The target is an alpha/beta fold hydrolase from Alteromonadales.

Target sequence: MSALGFKTPKLILLPGLDGTGKLFEPLVQHLPAHIDYEIYPLNQFSDAKQVDVANEIAERLGNQEVILFAESYSGRIAYALAQNSNLKIKHIIFAASFLQRPSPLSRYAYLTPLTLIKKNIIPVKLLNWALFGNQDHDSILTTLFMSTLKGVSNTTLRQRLKNIAQLNGPKQVISVPCTYIQATNDKLVPQHAIYLFQSLCKQLNIEKIEGGHFIAQSSPRKVAEIINKQIA

Starting nanobody (VHH), numbered sequentially along the chain: QVKLQESGGGLVQPGESLTLSCAVSVRIDDTSGNGWYRQAPGKQREMVASIDSDGNTDYLDSVKGRFTVSRDNTKNTVKLQMNSLKPEDTAIYYCNAGIKTPTRSSVYWGQGTQVTVSS

Here is the predicted structure of the unmutated complex.
Amino acid sequence: MSALGFKTPKLILLPGLDGTGKLFEPLVQHLPAHIDYEIYPLNQFSDAKQVDVANEIAERLGNQEVILFAESYSGRIAYALAQNSNLKIKHIIFAASFLQRPSPLSRYAYLTPLTLIKKNIIPVKLLNWALFGNQDHDSILTTLFMSTLKGVSNTTLRQRLKNIAQLNGPKQVISVPCTYIQATNDKLVPQHAIYLFQSLCKQLNIEKIEGGHFIAQSSPRKVAEIINKQIA
Amino acid sequence: QVKLQESGGGLVQPGESLTLSCAVSVRIDDTSGNGWYRQAPGKQREMVASIDSDGNTDYLDSVKGRFTVSRDNTKNTVKLQMNSLKPEDTAIYYCNAGIKTPTRSSVYWGQGTQVTVSS
Repeated sequence: MSALGFKTPKLILLPGLDGTGKLFEPLVQHLPAHIDYEIYPLNQFSDAKQVDVANEIAERLGNQEVILFAESYSGRIAYALAQNSNLKIKHIIFAASFLQRPSPLSRYAYLTPLTLIKKNIIPVKLLNWALFGNQDHDSILTTLFMSTLKGVSNTTLRQRLKNIAQLNGPKQVISVPCTYIQATNDKLVPQHAIYLFQSLCKQLNIEKIEGGHFIAQSSPRKVAEIINKQIA
Repeated sequence: QVKLQESGGGLVQPGESLTLSCAVSVRIDDTSGNGWYRQAPGKQREMVASIDSDGNTDYLDSVKGRFTVSRDNTKNTVKLQMNSLKPEDTAIYYCNAGIKTPTRSSVYWGQGTQVTVSS
């Protein structure tokens, strides 16, 4: 630590499939006031593959010391950033994330009738179960999710689903220290998705939190505590 | 660029009081919150007191009832009143200020001021 002692790494928040960063709102409400953070909405970058988005993000990061928080879809973006030796990445936190197609069904997820989903046809209880593992008693998070999803074009969402469908497991190690937050009731990303992280990360800390796929939204205090441990 | 400068530190006897002051280069009303942190030799930095834009305060358990954080909007300062000082309060004290936008929170720190409570 320098004599200033308090120039901590900047926390970069990389959103999931929606790409907007609006779903980070519950998390940032629980981050300690001393944490310097920035949300990188994906609509500021190309909708190409995650490696291309990572190259654009690398330019924006420059020589800043950062900690990456990569939710779900952005795990492969963070992986690509970790391979760039010019970046000063001190730690990567993966939340309910994957480095390859998470299931055989994800191969076909781009066929999902997005227009019908956006019309609120799915019962709230089913959405709560699928997205949050029944952790959204007042449907506040489900409402946030639906309003966020409606704000993203079907073309963009479908392209990102196609990008997921095409993900093959990478083979290069991740030398940056990592933390994986595993949501124990995740209905979208299977529990075995962590195995590839275990094989590729030289240093991996595993944090299990009870909840569904959107663990940073349903358990924001616990996720904020995990983040704070890595920044301090 | 927000600049912060602490003052008011010094050497005191146990049971005495000090008031730390932090001059902030922007209007206090434009900050999202302010805090006081301390770091003793060989120890981790810890939050001592914080005050948000609504005036809500929070304190480290060991200083509750003894320390009071406040903001003076007219002088653009943040103050820490420290009463009943103990030797374990000896540390370098740092102030900070936060600036938030919808997608960003930036935190700025001062250089620190030494507080020494004789044993």

All structures and binding outcomes here are computed predictions, not measurements.

## Step 1: T103I and V107F

With T103I and V107F introduced into CDR3, the binder's predicted affinity falls far below that of the reference (the best design so far, here the starting one). In the reference, T103 makes a backbone-to-backbone hydrogen bond with target I39, and V107 rests against target H34. The variant cannot be placed reliably on the target. Phenylalanine may be too bulky beside H34, but neither change is tested alone.

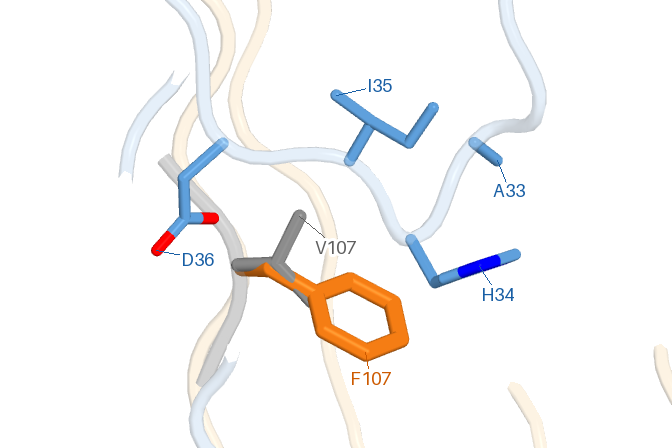
V107F beside target A33 to D36, with the old side chain in gray, the new one in orange and target residues in blue. These views use one predicted model apiece and draw its polar contacts as dashes; only those that persist from model to model count as bonds in the text.

## Step 2: T103S and R104G

The binder bearing T103S and R104G is predicted to stick far worse than the reference. R104 lies against target E38 and forms a salt bridge with it, despite the like charge of target K10 nearby. Glycine gives up that side chain and makes the backbone more flexible. Either effect could matter, though no dependable pose emerges to show it.

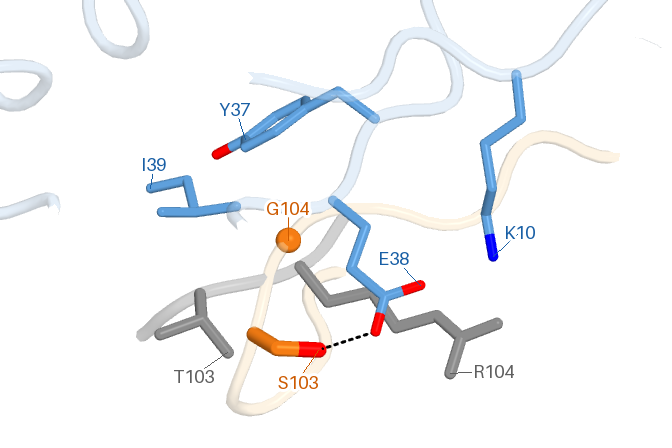
T103S and R104G with target K10, Y37, E38 and I39.

## Step 3: N96D and R104Q

The variant with N96D and R104Q is expected to associate with the target far less readily than the reference. Binder N96, at the base of CDR3, only grazes target H34. Glutamine at 104 is long and polar but cannot form a salt bridge with target E38. That loss is a plausible cause, as is the new negative charge at 96, and the pose is too uncertain to tell.

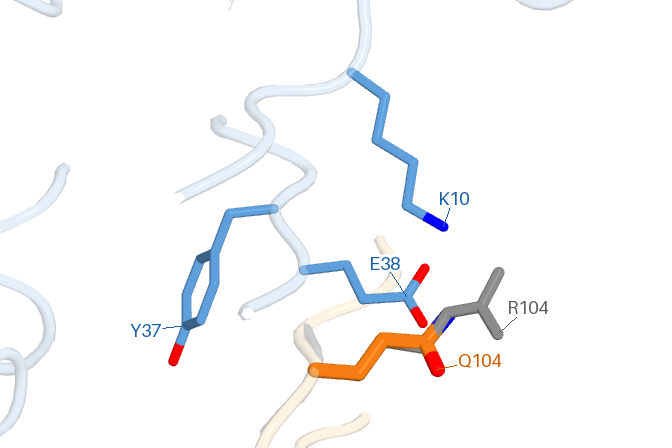
R104Q with target K10, Y37 and E38.

## Step 4: T103R, R104M and V107Y

In the variant with T103R, R104M and V107Y, the modelled interaction is greatly weakened. Methionine keeps much of arginine's reach without its charge, and tyrosine again puts a ring where valine meets target H34. With no trustworthy pose, we can only infer that a positive charge at 103 does not make up for the other changes.

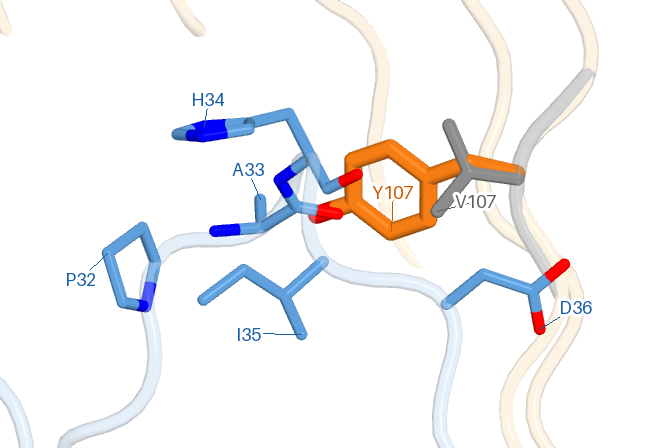
V107Y near target P32 to D36, with the variant laid onto the earlier design's pose.

## Step 5: T103Y and S105I

With T103Y and S105I in place, predicted affinity drops sharply. Binder S105 lies against target Y37 and pairs with its backbone, so residues 103 to 105 run along the target's Y37 to I39 strand. Isoleucine puts a branched, nonpolar group into this pairing. The model finds no convincing pose, leaving open which change is responsible.

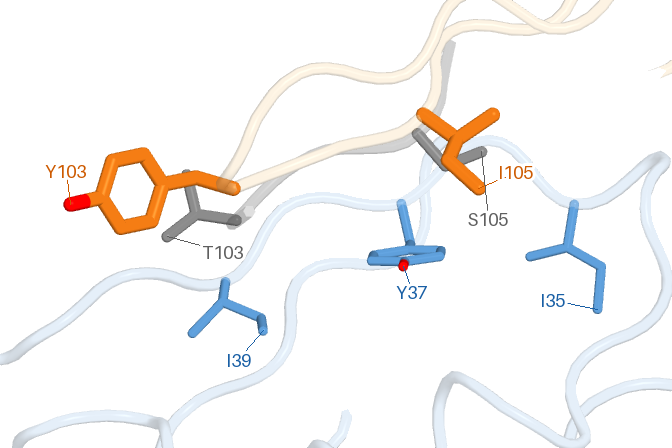
S105I and T103Y near target I35, Y37 and I39, with the variant laid onto the earlier design's pose.

## Step 6: N96K and T103I

The binder carrying N96K and T103I is computed to hold the target less well than the reference. I103 keeps the backbone hydrogen bond to target I39 but adds no packing. K96 brushes target A33, where asparagine brushed H34. These small differences do not explain the decline, but they show that isoleucine at 103 can be compatible with the strand pairing.

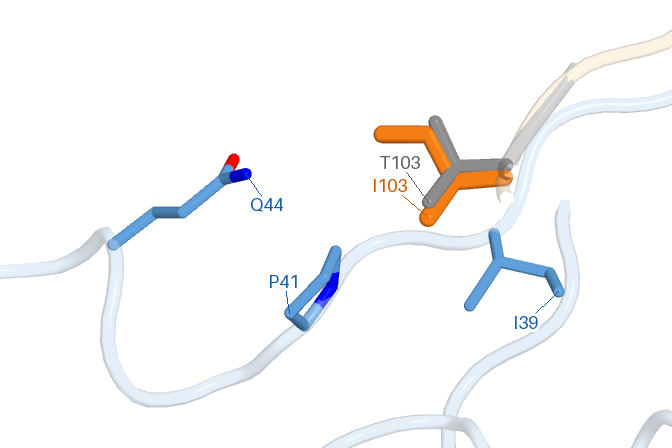
T103I with target I39, P41 and Q44.

## Step 7: T103R and S105D

The variant with T103R and S105D is predicted to associate far less readily than the reference. Both positions normally bond to the target strand through their backbones, and the variant has no reliable pose. Aspartate is a poor strand former and would sit near target D36 and E38, so it may disturb the pairing. Arginine at 103 is also suspect, having appeared in step 4.

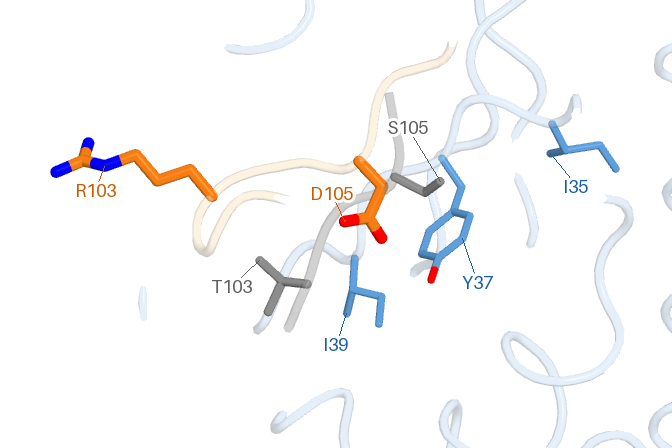
S105D and T103R near target I35, Y37 and I39, with the variant laid onto the earlier design's pose.

## Step 8: T103W and R104Y

In the variant with T103W and R104Y, the predicted interaction is weakened. Two large rings replace the threonine at target I39 and the arginine at target E38, and their placement is uncertain. Glycine, glutamine, methionine and tyrosine at 104 have now all accompanied losses. This suggests the salt bridge matters, although each came with other changes.

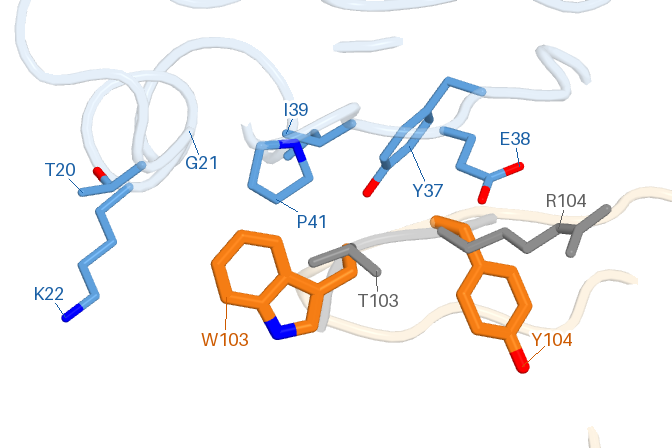
T103W and R104Y with target T20 to K22, Y37 to I39, and P41.

## Step 9: G33I and T103Y

With G33I in CDR1 and T103Y in CDR3, predicted affinity rises, and this variant becomes the reference. Y103 keeps the backbone bond to target I39, and its ring now packs against I39 and P41, nonpolar surface that threonine left unused. Binder residue 33 makes no lasting contact before or after the change.

The ring is the visible gain, though an indirect contribution from I33 is possible. Since tyrosine can fit at 103, S105I becomes the likelier problem in step 5.

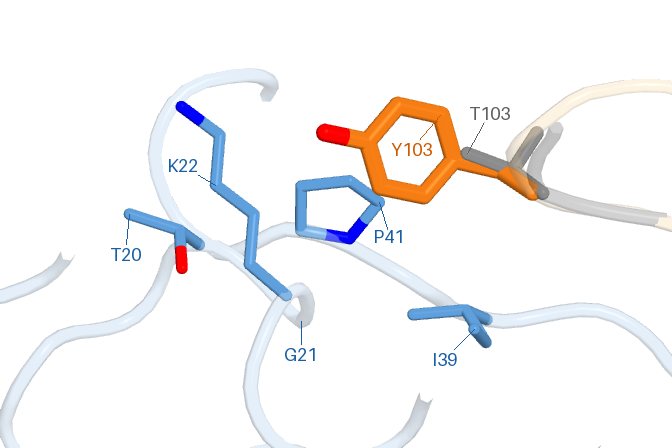
T103Y with target T20 to K22, I39 and P41.

## Step 10: G98A, K100R and T101S

The binder bearing the CDR3 changes G98A, K100R and T101S is predicted to stick better than the reference, and all three are carried forward. A98 sets its methyl group against target A33, where glycine had no stable contact. K100 only skimmed target Y37, whereas R100 hydrogen-bonds to the backbone of target V28, L31 and P32. Arginine's broad guanidinium group suits such a cluster of carbonyl oxygens.

Position 101 still makes no steady contact. Elsewhere, the binder's framework Y37 gains hydrogen bonds to target H34, including its backbone. The credit cannot be divided among the changes.

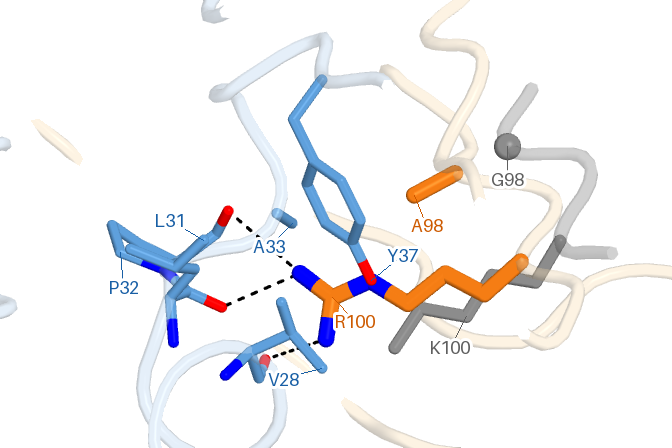
K100R and G98A with target V28, L31, P32, A33 and Y37.

## Step 11: S105R and S106N

The variant with S105R and S106N is expected to associate more readily than the reference, and takes its place. R105 keeps serine's backbone pairing and packing with target Y37, and also hydrogen-bonds to the backbone of target L31, P32 and I35. N106, like serine, has only glancing contact with target D36.

Binder R100 leaves the backbone of target V28, L31 and P32 for a salt bridge with target E25 and a hydrogen bond to target Y37. Binder N96 gains a hydrogen bond to the backbone of target A33. It appears that R105 takes over the loop's carbonyls and frees R100 for new partners, though N106 may also contribute.

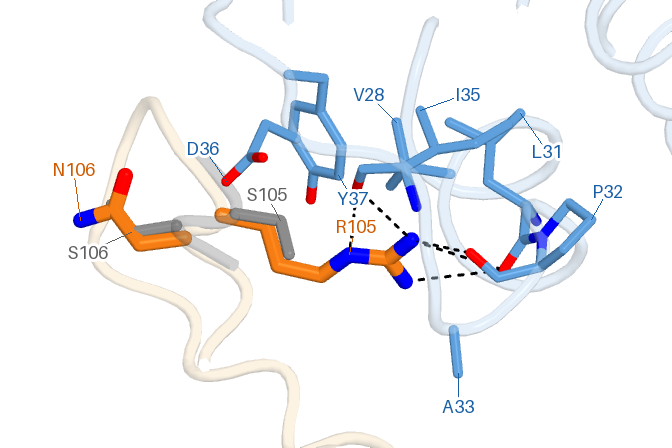
S105R and S106N with target V28, L31 to A33, and I35 to Y37.

## Step 12: I33K and Y103T

In the variant with I33K and Y103T, the computed interaction is weakened. In the current reference, binder I33 packs against target A33, and lysine keeps that contact. Threonine at 103 retains the backbone bond but loses the packing on target I39 and P41. This supports a role for the ring, although a charge beside the nonpolar A33 could also be costly.

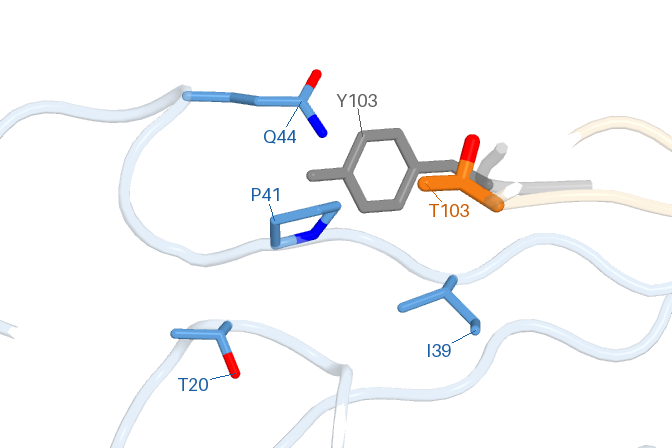
Y103T with target T20, I39, P41 and Q44.

## Step 13: Y103R and R105P

With Y103R and R105P introduced, predicted affinity falls steeply, and no credible pose remains. Proline lacks the backbone NH used in strand pairing, which threatens the bond to target Y37, and it cannot replace arginine's bonds to target L31, P32 and I35. Position 103 loses its ring as well, so both changes plausibly hurt.

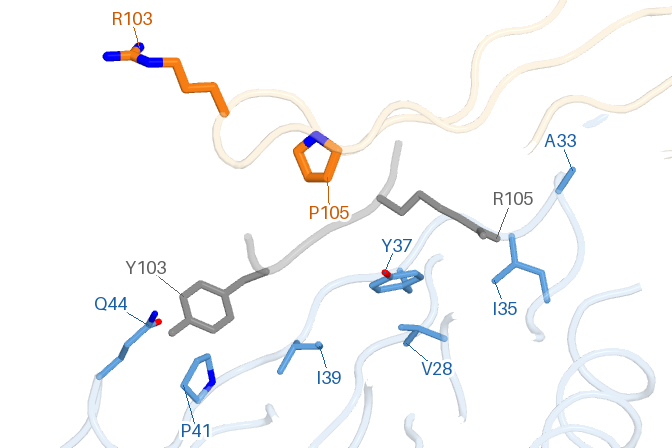
R105P and Y103R near target V28, A33, I35, Y37, I39, P41 and Q44, with the variant laid onto the earlier design's pose.

## Step 14: I33W and Y103F

The binder bearing I33W and Y103F is predicted to stick far worse than the reference. F103 preserves tyrosine's contacts with target I39 and P41, and W33 still lies against target A33, which R105 now also touches.

The losses are elsewhere: binder Y37 and N96 no longer bond to the backbone of target H34 and A33, respectively, and V107 stops packing on target I35. Their location suggests that the bulky tryptophan disturbs the fit around this loop, though a role for the missing tyrosine hydroxyl is not excluded.

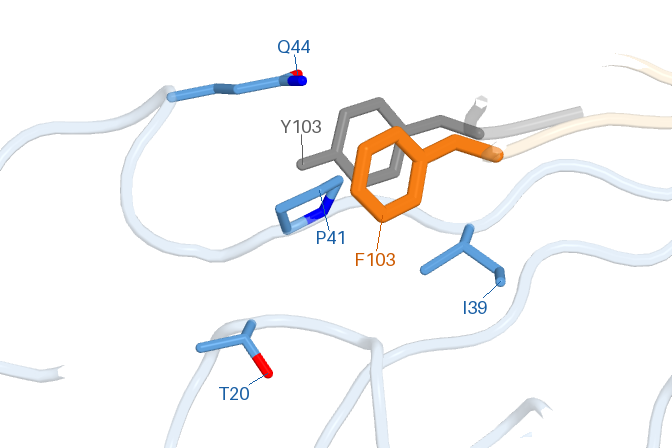
Y103F with target T20, I39, P41 and Q44.

## The final design

The best design is the one from step 11, carrying G33I, G98A, K100R, T101S, T103Y, S105R and S106N. It has a confidently modelled interface and is predicted to bind far better than the start.

Final sequence: QVKLQESGGGLVQPGESLTLSCAVSVRIDDTSINGWYRQAPGKQREMVASIDSDGNTDYLDSVKGRFTVSRDNTKNTVKLQMNSLKPEDTAIYYCNAAIRSPYRRNVYWGQGTQVTVSS

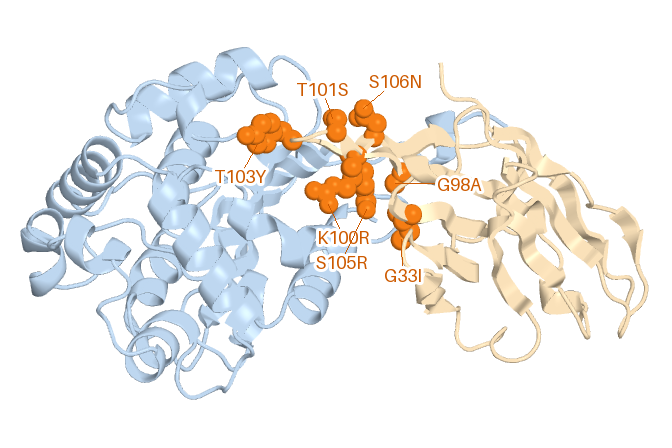
The whole final complex, with the target in pale blue, the binder in pale orange and side chains that differ from the start as orange spheres.

## What this target wants from a binder

The predictions favor a CDR3 that pairs backbone to backbone with the target's strand, binder 103 with I39 and binder 105 with Y37. Along it, they favor tyrosine at 103 to cover target I39 and P41, arginine at 104 for target E38, and arginine at 105 for the backbone of target L31, P32 and I35. Another arginine, at 100, reaches target E25.

Around the target's A33 to D36 loop, modest side chains fare best: binder I33 and N96 against A33, and V107 along H34 to D36. The framework completes the interface, with binder Y37 hydrogen-bonding to target H34, R45 and W109 packing on target F6 and H34, and Y94 on F6.

The predictions disfavor replacing R104, large rings at 107, tryptophan or lysine at 33, a charge at 96, arginine at 103, and isoleucine, aspartate or proline at 105. Each was tried only alongside other changes, so these are cautions drawn from combinations.